The target is an antibiotic biosynthesis monooxygenase from Acidobacteriota: MCKKDTTQLVCIAEFFALNGKEQELLAVLHSLMGPTHKEPGCLRYELNQDCDDPRRITFVEKWKDRDAFDQHCATSYIKNFFDHVRPTFVERFEVKLYWEVLS

Its site is mostly helical, with a neighboring strand, and mixes hydrophobic and charged side chains. The starting binder is an antibody Fv: VH: QVQLQETGGGLVQPGASMKLSCKASGFSLSGYDLYWVRQRPGQGLEWVAWIDADDDETDYNDKVKGRATITRDTSSNTAYLQMSSLTSEDTAVYYCARLGLFSDYWGQGTTVTVSS VL: DIVLTQTPLTLPVSPGQRATISCRASQSLQIGNDYDLQWYQQKPGQPPKLLVYWGTNLASGVPARFSGSGSGTDFTLTIHPVEPEDFATYFCQQRRTDLITFGGGTKLEIK

Here is the predicted structure of the unmutated complex.
């Protein structure tokens, strides 16, 4: 598979809810979708819950380029989530970036 | 790609003023928090100034408060640090930096020397 | 303001060994199960480079031999095994309050 010249970026953001906080975390993460979909560089922003473990909640994201992802992270609502809201609901998280491999 | 480049350093007399520039390329400054951080010879890092991404709110280290001003000019994609009443304690390498949640970008720095 | 105190100031080690660098904060940096403490590496003549954010998370491209740990007010950066390219100065940094502060630095030197 050839490496593409594309700068499109995939992000998988996994959040593991504090025990008993699964529904609240899901609601909080859902609230980020509306503003995020309005961002010019957002190509995909999908919220998912693990089929077996309701505490495991994942965003699957795609961004026009690295700058679009960085701008997303710089928005007030994402900064507020990570700095102030996340500690109440999230036990641990992982944010991982990928270059999309196209066929 | 993302680059930051500082200019405006050099030799200045005590009591004088300076204005440092930070030119951004590969991104727009208006969307990001921006910082000035300095490093005195043989010393550690010291935060100097910050400007907020959203509303251009600013804040400063107590050592420079009242004599420092951080600004940005979106038309030239350039941020500035102005400082007055310089002393030998302001001699340092000055960096501008974009410090995000998961990543950082720094310029190469510009050296200011305040000599008697 | 939050004061960060790093120890030791200089840490001589040989390649292949473990290096442990400490940072103590004057106030708790705890945020849930994480803490608002970053680690930076700086090589001579270069700007700093982020290694660890929120206490334990490695920045992109940082080798797994680096790890951050700690809780409350006491934090460590561990490098194991130390490689020749790791000889540099390391800074801790916090943003728990509105102001950024840095530790005084720890210089990792070849023994």
């Amino acid at each position: 598979m050839c490496k593409k010249d594309t700068t499109q970026l995939v992000c998988i953001a996994e959040f593991f809810a504090l025990n008993g906080k699964e529904q609240e975390l899901l609601a909080v993460l859902h609230s980020l979708m509306g503003p995020t979909h309005k961002e010019p560089g957002c190509l995909r922003y999908e919220l998912n819950q693990d089929c077996d473990d309701p505490r495991r909640i994942t965003f699957v994201e795609k961004w026009k380029d690295r700058d679009a992802f960085d701008q997303h992270c710089a928005t007030s609502y994402i900064k507020n989530f990570f700095d102030h809201v996340r500690p109440t609901f999230v036990e641990r998280f992982e944010v991982k970036l990928y270059w999309e491999v196209l066929s | 790609q993302v680059q930051l480049q500082e200019t405006g350093g050099g030799l200045v007399q005590p009591g004088a003023s300076m204005k440092l520039s930070c030119k951004a390329s590969g991104f727009s400054l208006s969307g990001y928090d921006l910082y000035w951080v300095r490093q005195r010879p043989g010393q550690g890092l010291e935060w100097v100034a910050w400007i907020d991404a959203d509303d251009d709110e600013t804040d400063y280290n107590d050592k420079v408060k009242g004599r420092a001003t951080i600004t940005r000019d979106t038309s030239s994609n350039t941020a500035y640090l102005q400082m007055s009443s310089l002393t030998s304690e302001d001699t340092a390498v000055y960096y501008c930096a974009r410090l995000g949640l998961f990543s950082d970008y720094w310029g190469q720095g510009t050296t200011v020397t305040v000599s008697s | 303001d939050i004061v960060l105190t790093q120890t030791p100031l200089t840490l001589p080690v040989s390649p292949g060994q473990r290096a442990t660098i400490s940072c103590r904060a004057s106030q708790s940096l705890q945020i849930g199960n994480d803490y608002d403490l970053q680690w930076y590496q700086q090589k001579p003549g270069q700007p700093p480079k982020l290694l660890v954010y929120w206490g334990t998370n490695l920045a992109s491209g940082v080798p797994a031999r680096f790890s951050g740990s700690g809780s409350g007010t006491d934090f460590t950066l561990t490098i194991h095994p130390v490689e020749p390219e790791d000889f540099a100065t390391y800074f801790c940094q916090q943003r728990r309050t509105d102001l950024i502060t840095f530790g005084g630095g720890t210089k990792l030197e070849i023994k």

All structures and outcomes here are computed predictions, untested by experiment. Numbering is sequential along each chain. Binder residues carry VH or VL, and unprefixed residues are the target's. Each mutant is compared with the parent, the best design so far.

What comes of VH Y32→K + VH L101→F + VH Y105→Q + VL G32→D?

A large predicted loss. VH Y32 lies against D70, Q71 and A74 and hydrogen-bonds to D67 and Q71. Lysine forms a salt bridge with D67 but keeps only the D70 packing, while phenylalanine at VH 101 shifts from C73 toward K79 and D83. The new contacts apparently cannot replace the old fit.

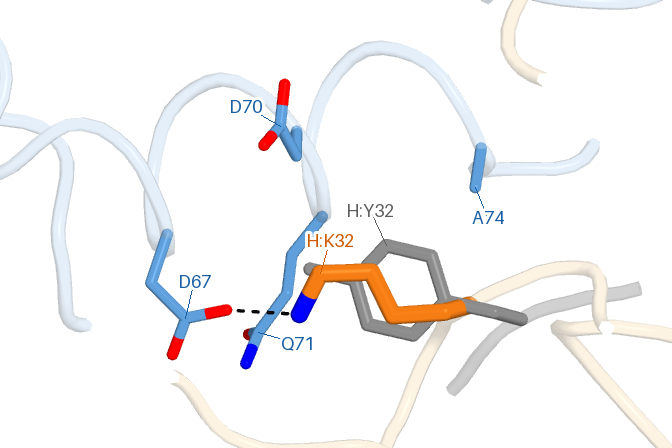
VH Y32→K, with the old side chain gray, the new one orange, and target D67, D70, Q71 and A74 blue. The close-ups each come from a single predicted structure, whose polar contacts are dashed; the discussion ignores those that don't recur across predictions.

How does VH D52→W + VH A53→L + VL G32→D + VL N33→F fare?

It is computed to be strongly unfavorable. Tryptophan cannot reproduce the salt bridge from VH D52 to K79, and phenylalanine lacks the polar side chain of VL N33, which hydrogen-bonds to the E91 backbone. Either could matter, but the mutant cannot be placed reliably.

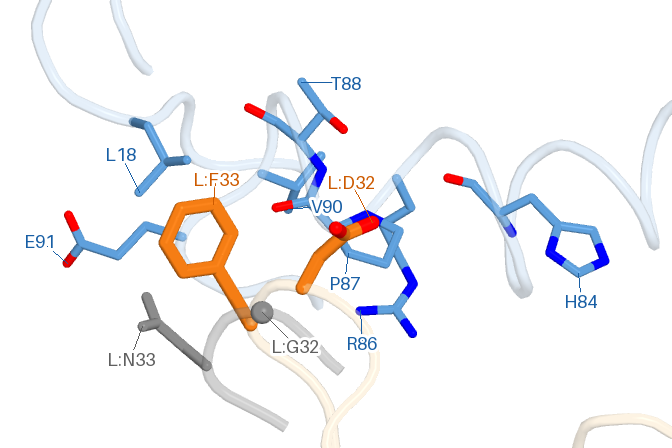
VL N33→F + VL G32→D laid onto the parent's pose, near P87 and E91.

What about VH Y32→M + VL G32→I + VL N33→R?

The predicted loss is large, and the binding geometry is uncertain. Methionine lacks the ring and hydroxyl that VH Y32 presents to the helix around Q71, and both VL swaps add bulk that may crowd P87 and E91.

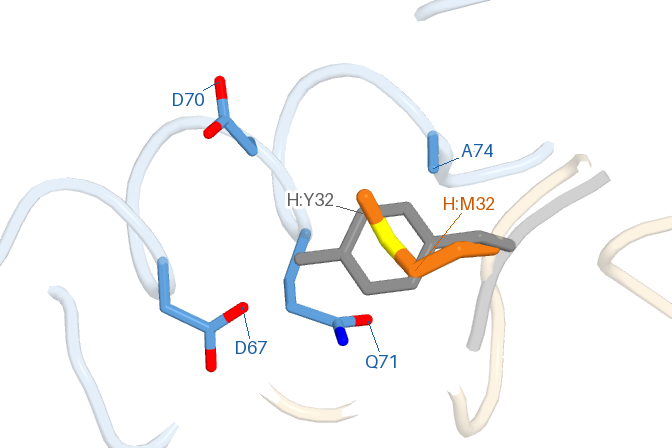
VH Y32→M beside D67, D70, Q71 and A74.

Where does VH R98→K + VH S103→R + VL N33→E lead?

To a large predicted loss, with no dependable structure. Lysine keeps the charge of VH R98 but may reach D70 less well, and glutamate at VL 33 could repel E91.

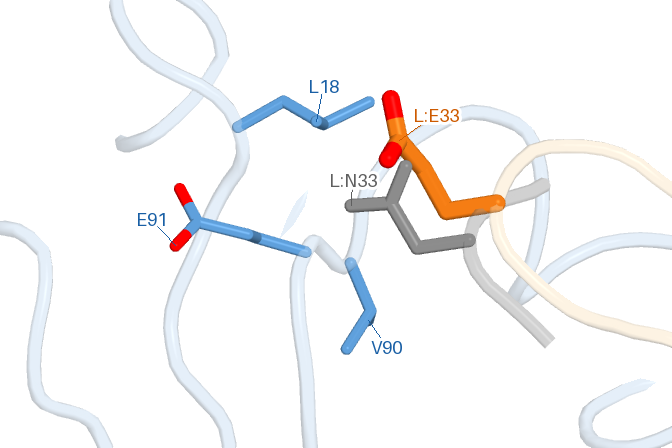
VL N33→E near L18, V90 and E91.

What happens with VH F102→L + VH S103→R + VL N33→T?

This mutant is computed to be highly unfavorable. VH F102 nestles among F69, C73, F82 and V95, a hydrophobic patch that leucine probably fills less well, although the new contacts are unresolved.

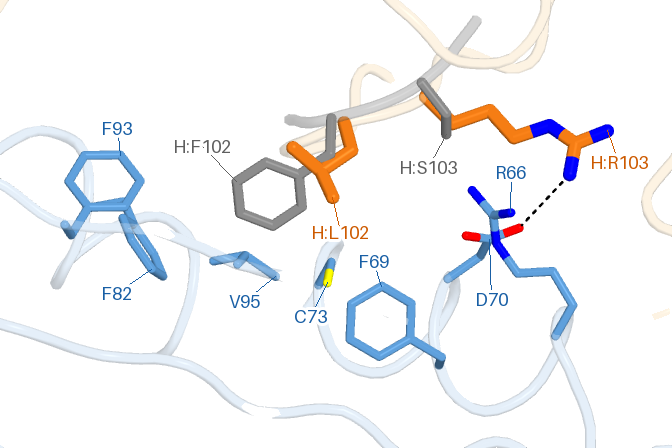
VH F102→L + VH S103→R with R66, F69, D70 and F82.

And with VH R98→G + VH L101→M + VH F102→L?

A large loss is predicted. Glycine removes the side chain that pairs with D70, and both VH residues resting on C73 and F82 change shape. No trustworthy pose emerges, and the three effects cannot be separated.

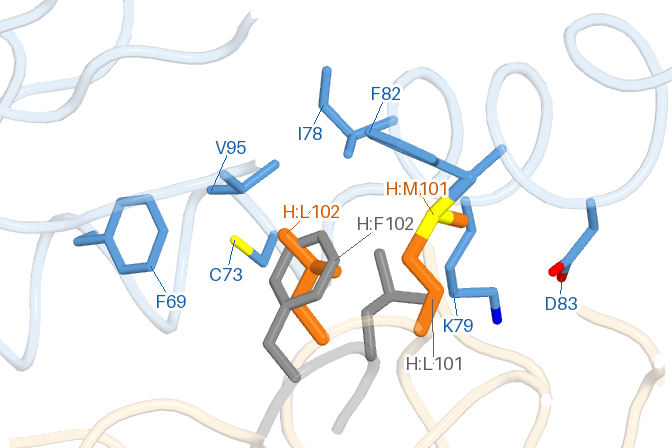
VH F102→L + VH L101→M near F69, C73, F82 and V95.

What does VH F27→H + VH G31→H + VH A53→P do?

It is computed to be neutral, so the parent stays. VH H31 reaches Q71 and VH Y105 gains a hydrogen bond to D70, but VH D52 loses its salt bridge to K79. These changes may cancel out.

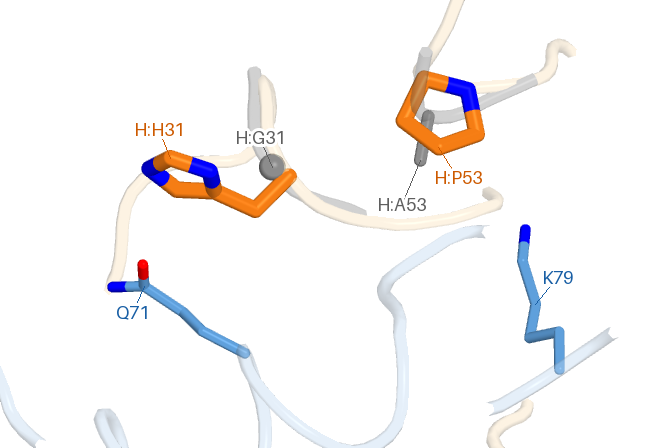
VH G31→H + VH A53→P with Q71 and K79.

How about VH G31→H + VH D33→E + VH F102→R + VH Y105→F?

The result is a large predicted loss, with no settled pose. A likely cause is the charged arginine replacing VH F102 in the hydrophobic patch. Lengthening VH D33 may also disturb its pairing with K79.

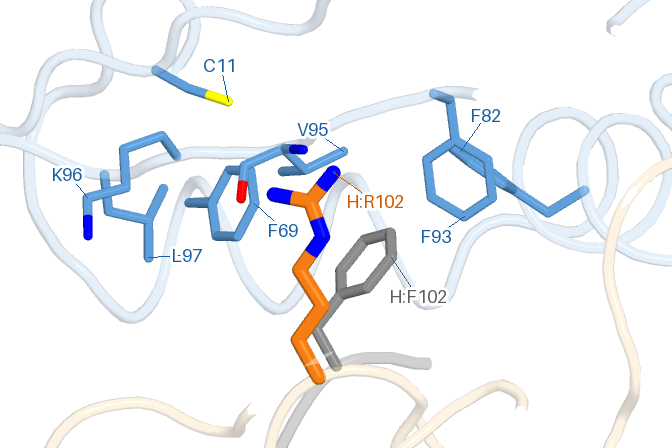
VH F102→R laid onto the parent's pose, among F69, F82, F93 and V95.

What follows from VH A53→E + VL G32→M + VL N33→K?

The prediction is essentially unchanged, and the swaps are not kept. VH E53 forms a salt bridge with K79, VL M32 leans on P87, and VL K33 trades a hydrogen bond to the E91 backbone for a salt bridge. Surface charge pairs often add little, since water already solvates both partners.

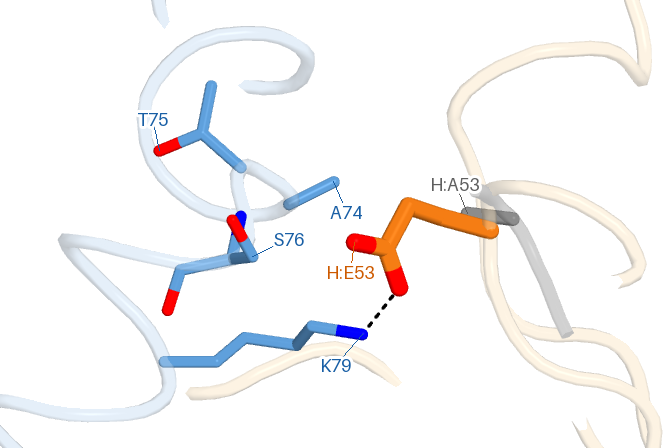
VH A53→E near S76 and K79.

How does VH Y32→V + VH D54→N + VH L101→V + VH S103→F compare?

It is computed to be very unfavorable, and its placement is unclear. The short valines may fail to reach the helices that VH Y32 and VH L101 cover, while VH F103 brings a nonpolar ring toward charged R66 and D70.

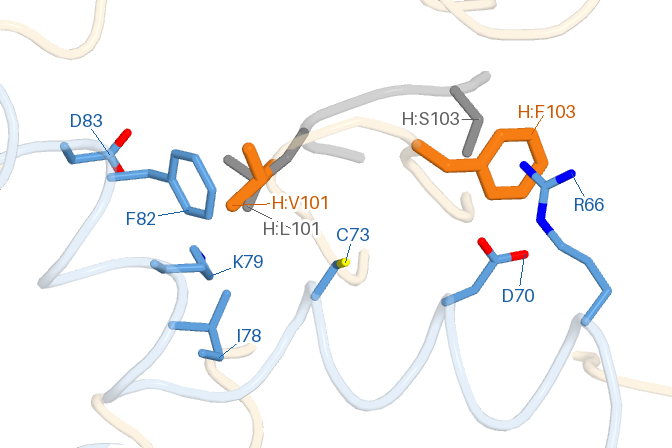
VH L101→V + VH S103→F with R66, D70, C73 and F82.

What comes of VH G31→Y + VH Y32→F + VH D54→E?

A predicted gain, and this mutant becomes the parent. VH Y31 packs against Q71, where glycine offered no side chain, and the longer VH E54 hydrogen-bonds to S76. VH F32 gives up the tyrosine's hydrogen bonds but still covers D70, Q71 and A74, suggesting that the ring matters more than the hydroxyl. The salt bridge from VH D52 to K79 also drops out.

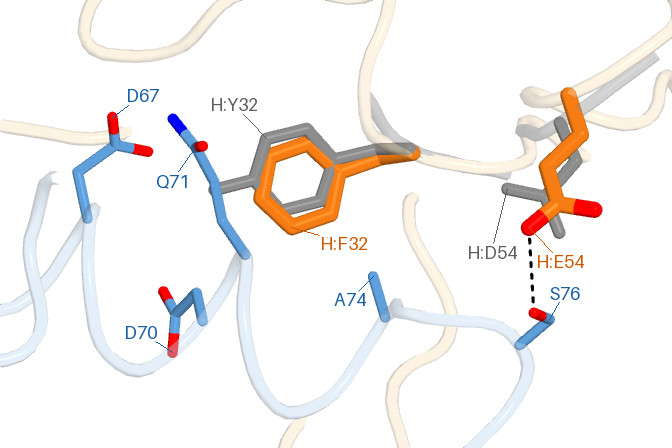
VH Y32→F + VH D54→E with D70, Q71, A74 and S76.

What about VH R98→G + VH S103→Y + VL Y53→Q?

The predicted loss is large. Glycine abandons the D70 salt bridge, and glutamine loses the contact that VL Y53 makes with F93 in this parent. VH F32 also slips off A74 and VL W54 off F82, suggesting a wider loosening.

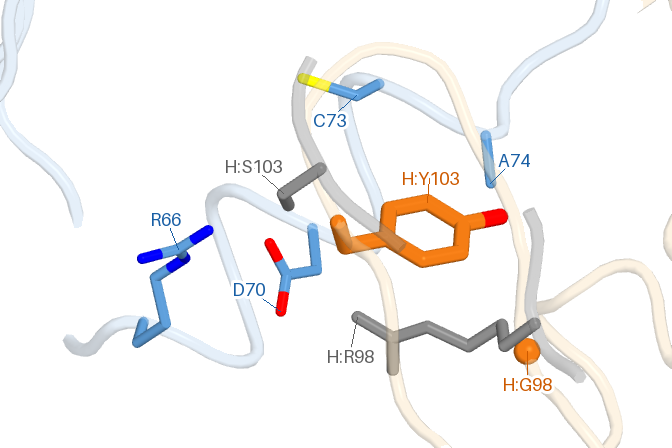
VH S103→Y + VH R98→G near R66, D70, C73 and A74.

How does VH D33→Y + VH L101→Q + VL G32→Y fare?

It is computed to be strongly unfavorable. Its contacts cannot be read with confidence, but it removes an acidic partner of K79 and puts a polar amide where leucine meets C73 and F82. Both are plausible costs.

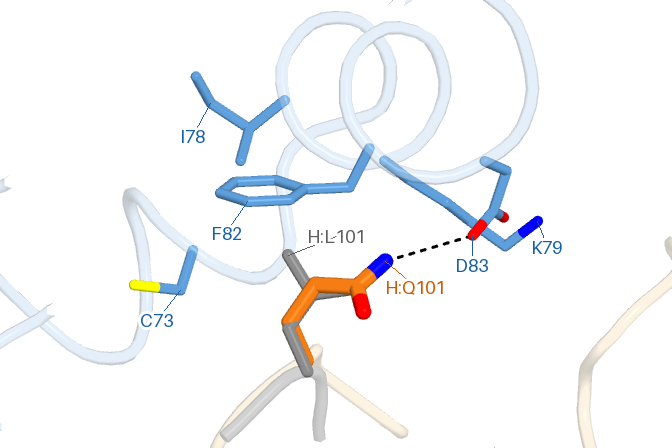
VH L101→Q near C73, I78, K79 and F82.

Where does VH F32→Y + VH T58→I + VL D34→S lead?

To a predicted loss, even though VH Y32 recovers its hydrogen bonds. VL S34 offers R86 a hydrogen bond in place of a salt bridge, and VH I58 stays clear of the target. The missing charge pair is a reasonable suspect, though it is not tested alone.

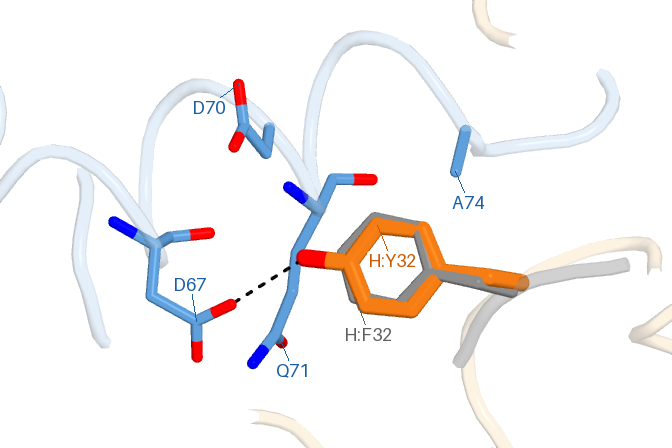
VH F32→Y beside D67, D70, Q71 and A74.

What happens with VH F27→K + VH L101→G + VH Y105→N + VL N33→E?

A large loss is predicted, and the pose is doubtful. Glycine strips away the side chain that meets C73 and F82. Glutamate replaces VL N33, which here touches L18 and hydrogen-bonds to the P87 and E91 backbones, and its charge may repel E91.

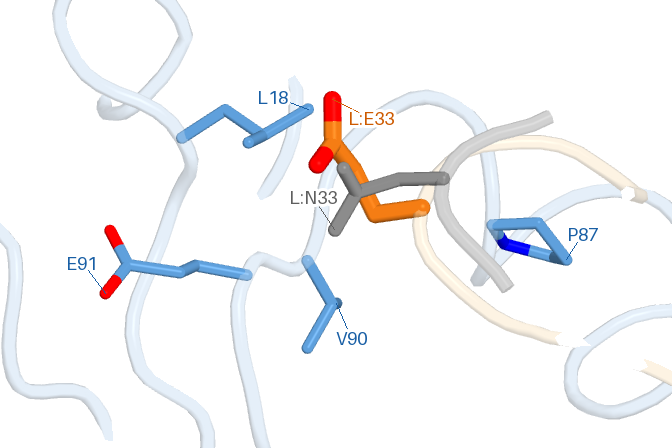
VL N33→E laid onto the parent's pose, near L18, P87 and E91.

And with VH F32→D + VL G32→A + VL Y53→H?

These swaps are computed to be highly unfavorable. VH D32 keeps only the A74 contact and probably sits poorly near acidic D67 and D70. VL H53 loses F93 and VH E54 loses S76, which new contacts from VL A32 to P87 and VH S103 to D70 apparently fail to offset.

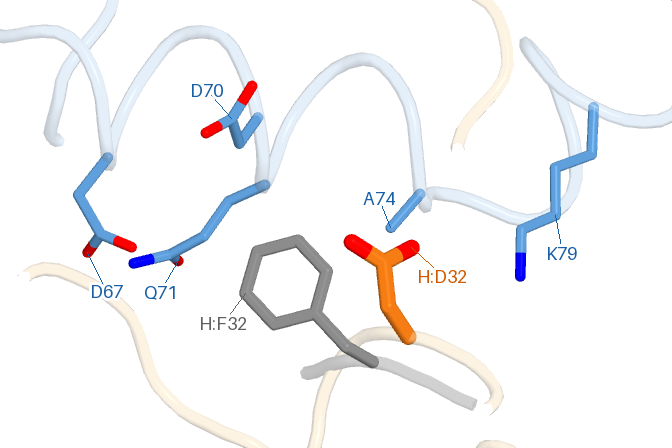
VH F32→D beside D67, D70, Q71 and A74.

What does VH L29→I + VH S30→K + VL N33→S + VL I100→R do?

It brings a predicted gain and is kept. The smaller VL S33 hydrogen-bonds to the V90 backbone and rests against E91, replacing the asparagine's contacts. The other three positions make no lasting contact before or after, so contacts cannot explain any part they play, and serine cannot take sole credit.

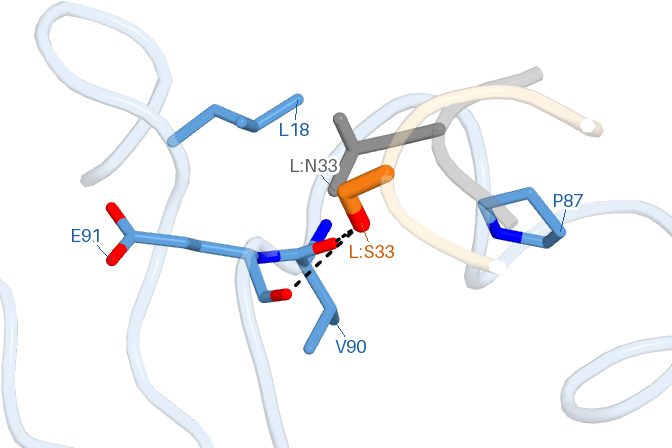
VL N33→S near L18, P87, V90 and E91.

This last mutant is the best overall, a large predicted gain over the start. It carries VH L29→I + VH S30→K + VH G31→Y + VH Y32→F + VH D54→E + VL N33→S + VL I100→R: VH: QVQLQETGGGLVQPGASMKLSCKASGFSIKYFDLYWVRQRPGQGLEWVAWIDAEDDETDYNDKVKGRATITRDTSSNTAYLQMSSLTSEDTAVYYCARLGLFSDYWGQGTTVTVSS VL: DIVLTQTPLTLPVSPGQRATISCRASQSLQIGSDYDLQWYQQKPGQPPKLLVYWGTNLASGVPARFSGSGSGTDFTLTIHPVEPEDFATYFCQQRRTDLRTFGGGTKLEIK

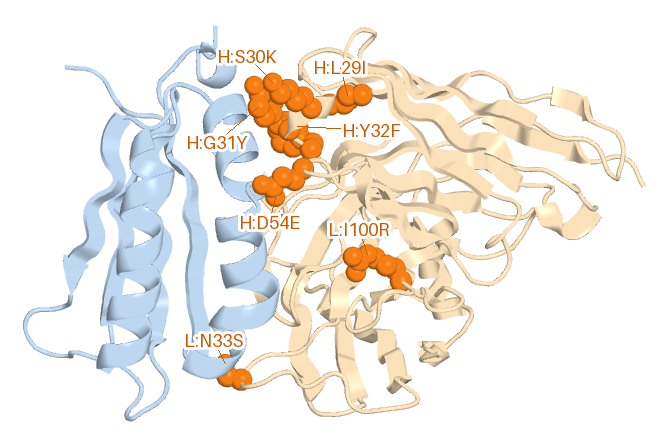
The final complex, with the target pale blue, the binder pale orange and the changed side chains as orange spheres.

What does this target want from a binder?

The predictions favor a hydrophobic center: VH L101 against C73, I78 and F82, VH F102 among F69, C73, F82 and V95, and aromatic VL Y53 and VL W54 on F93. They also favor rings at VH 31 and VH 32 over the helix bearing Q71. Around these, the best design matches charges, with VH R98 facing D70, VH D33 and VH D52 facing K79 (the latter bridge is present again), and VL D34 facing R86. VH E54 and the small, polar VL S33 supply hydrogen bonds.

Since every mutant combines swaps, the cautions are inferences. The predictions argue against shrinking the central side chains or making them polar, losing the ring at VH 32, removing VH R98 or VL D34, and placing an acid beside E91. Extra salt bridges do not by themselves assure a predicted gain.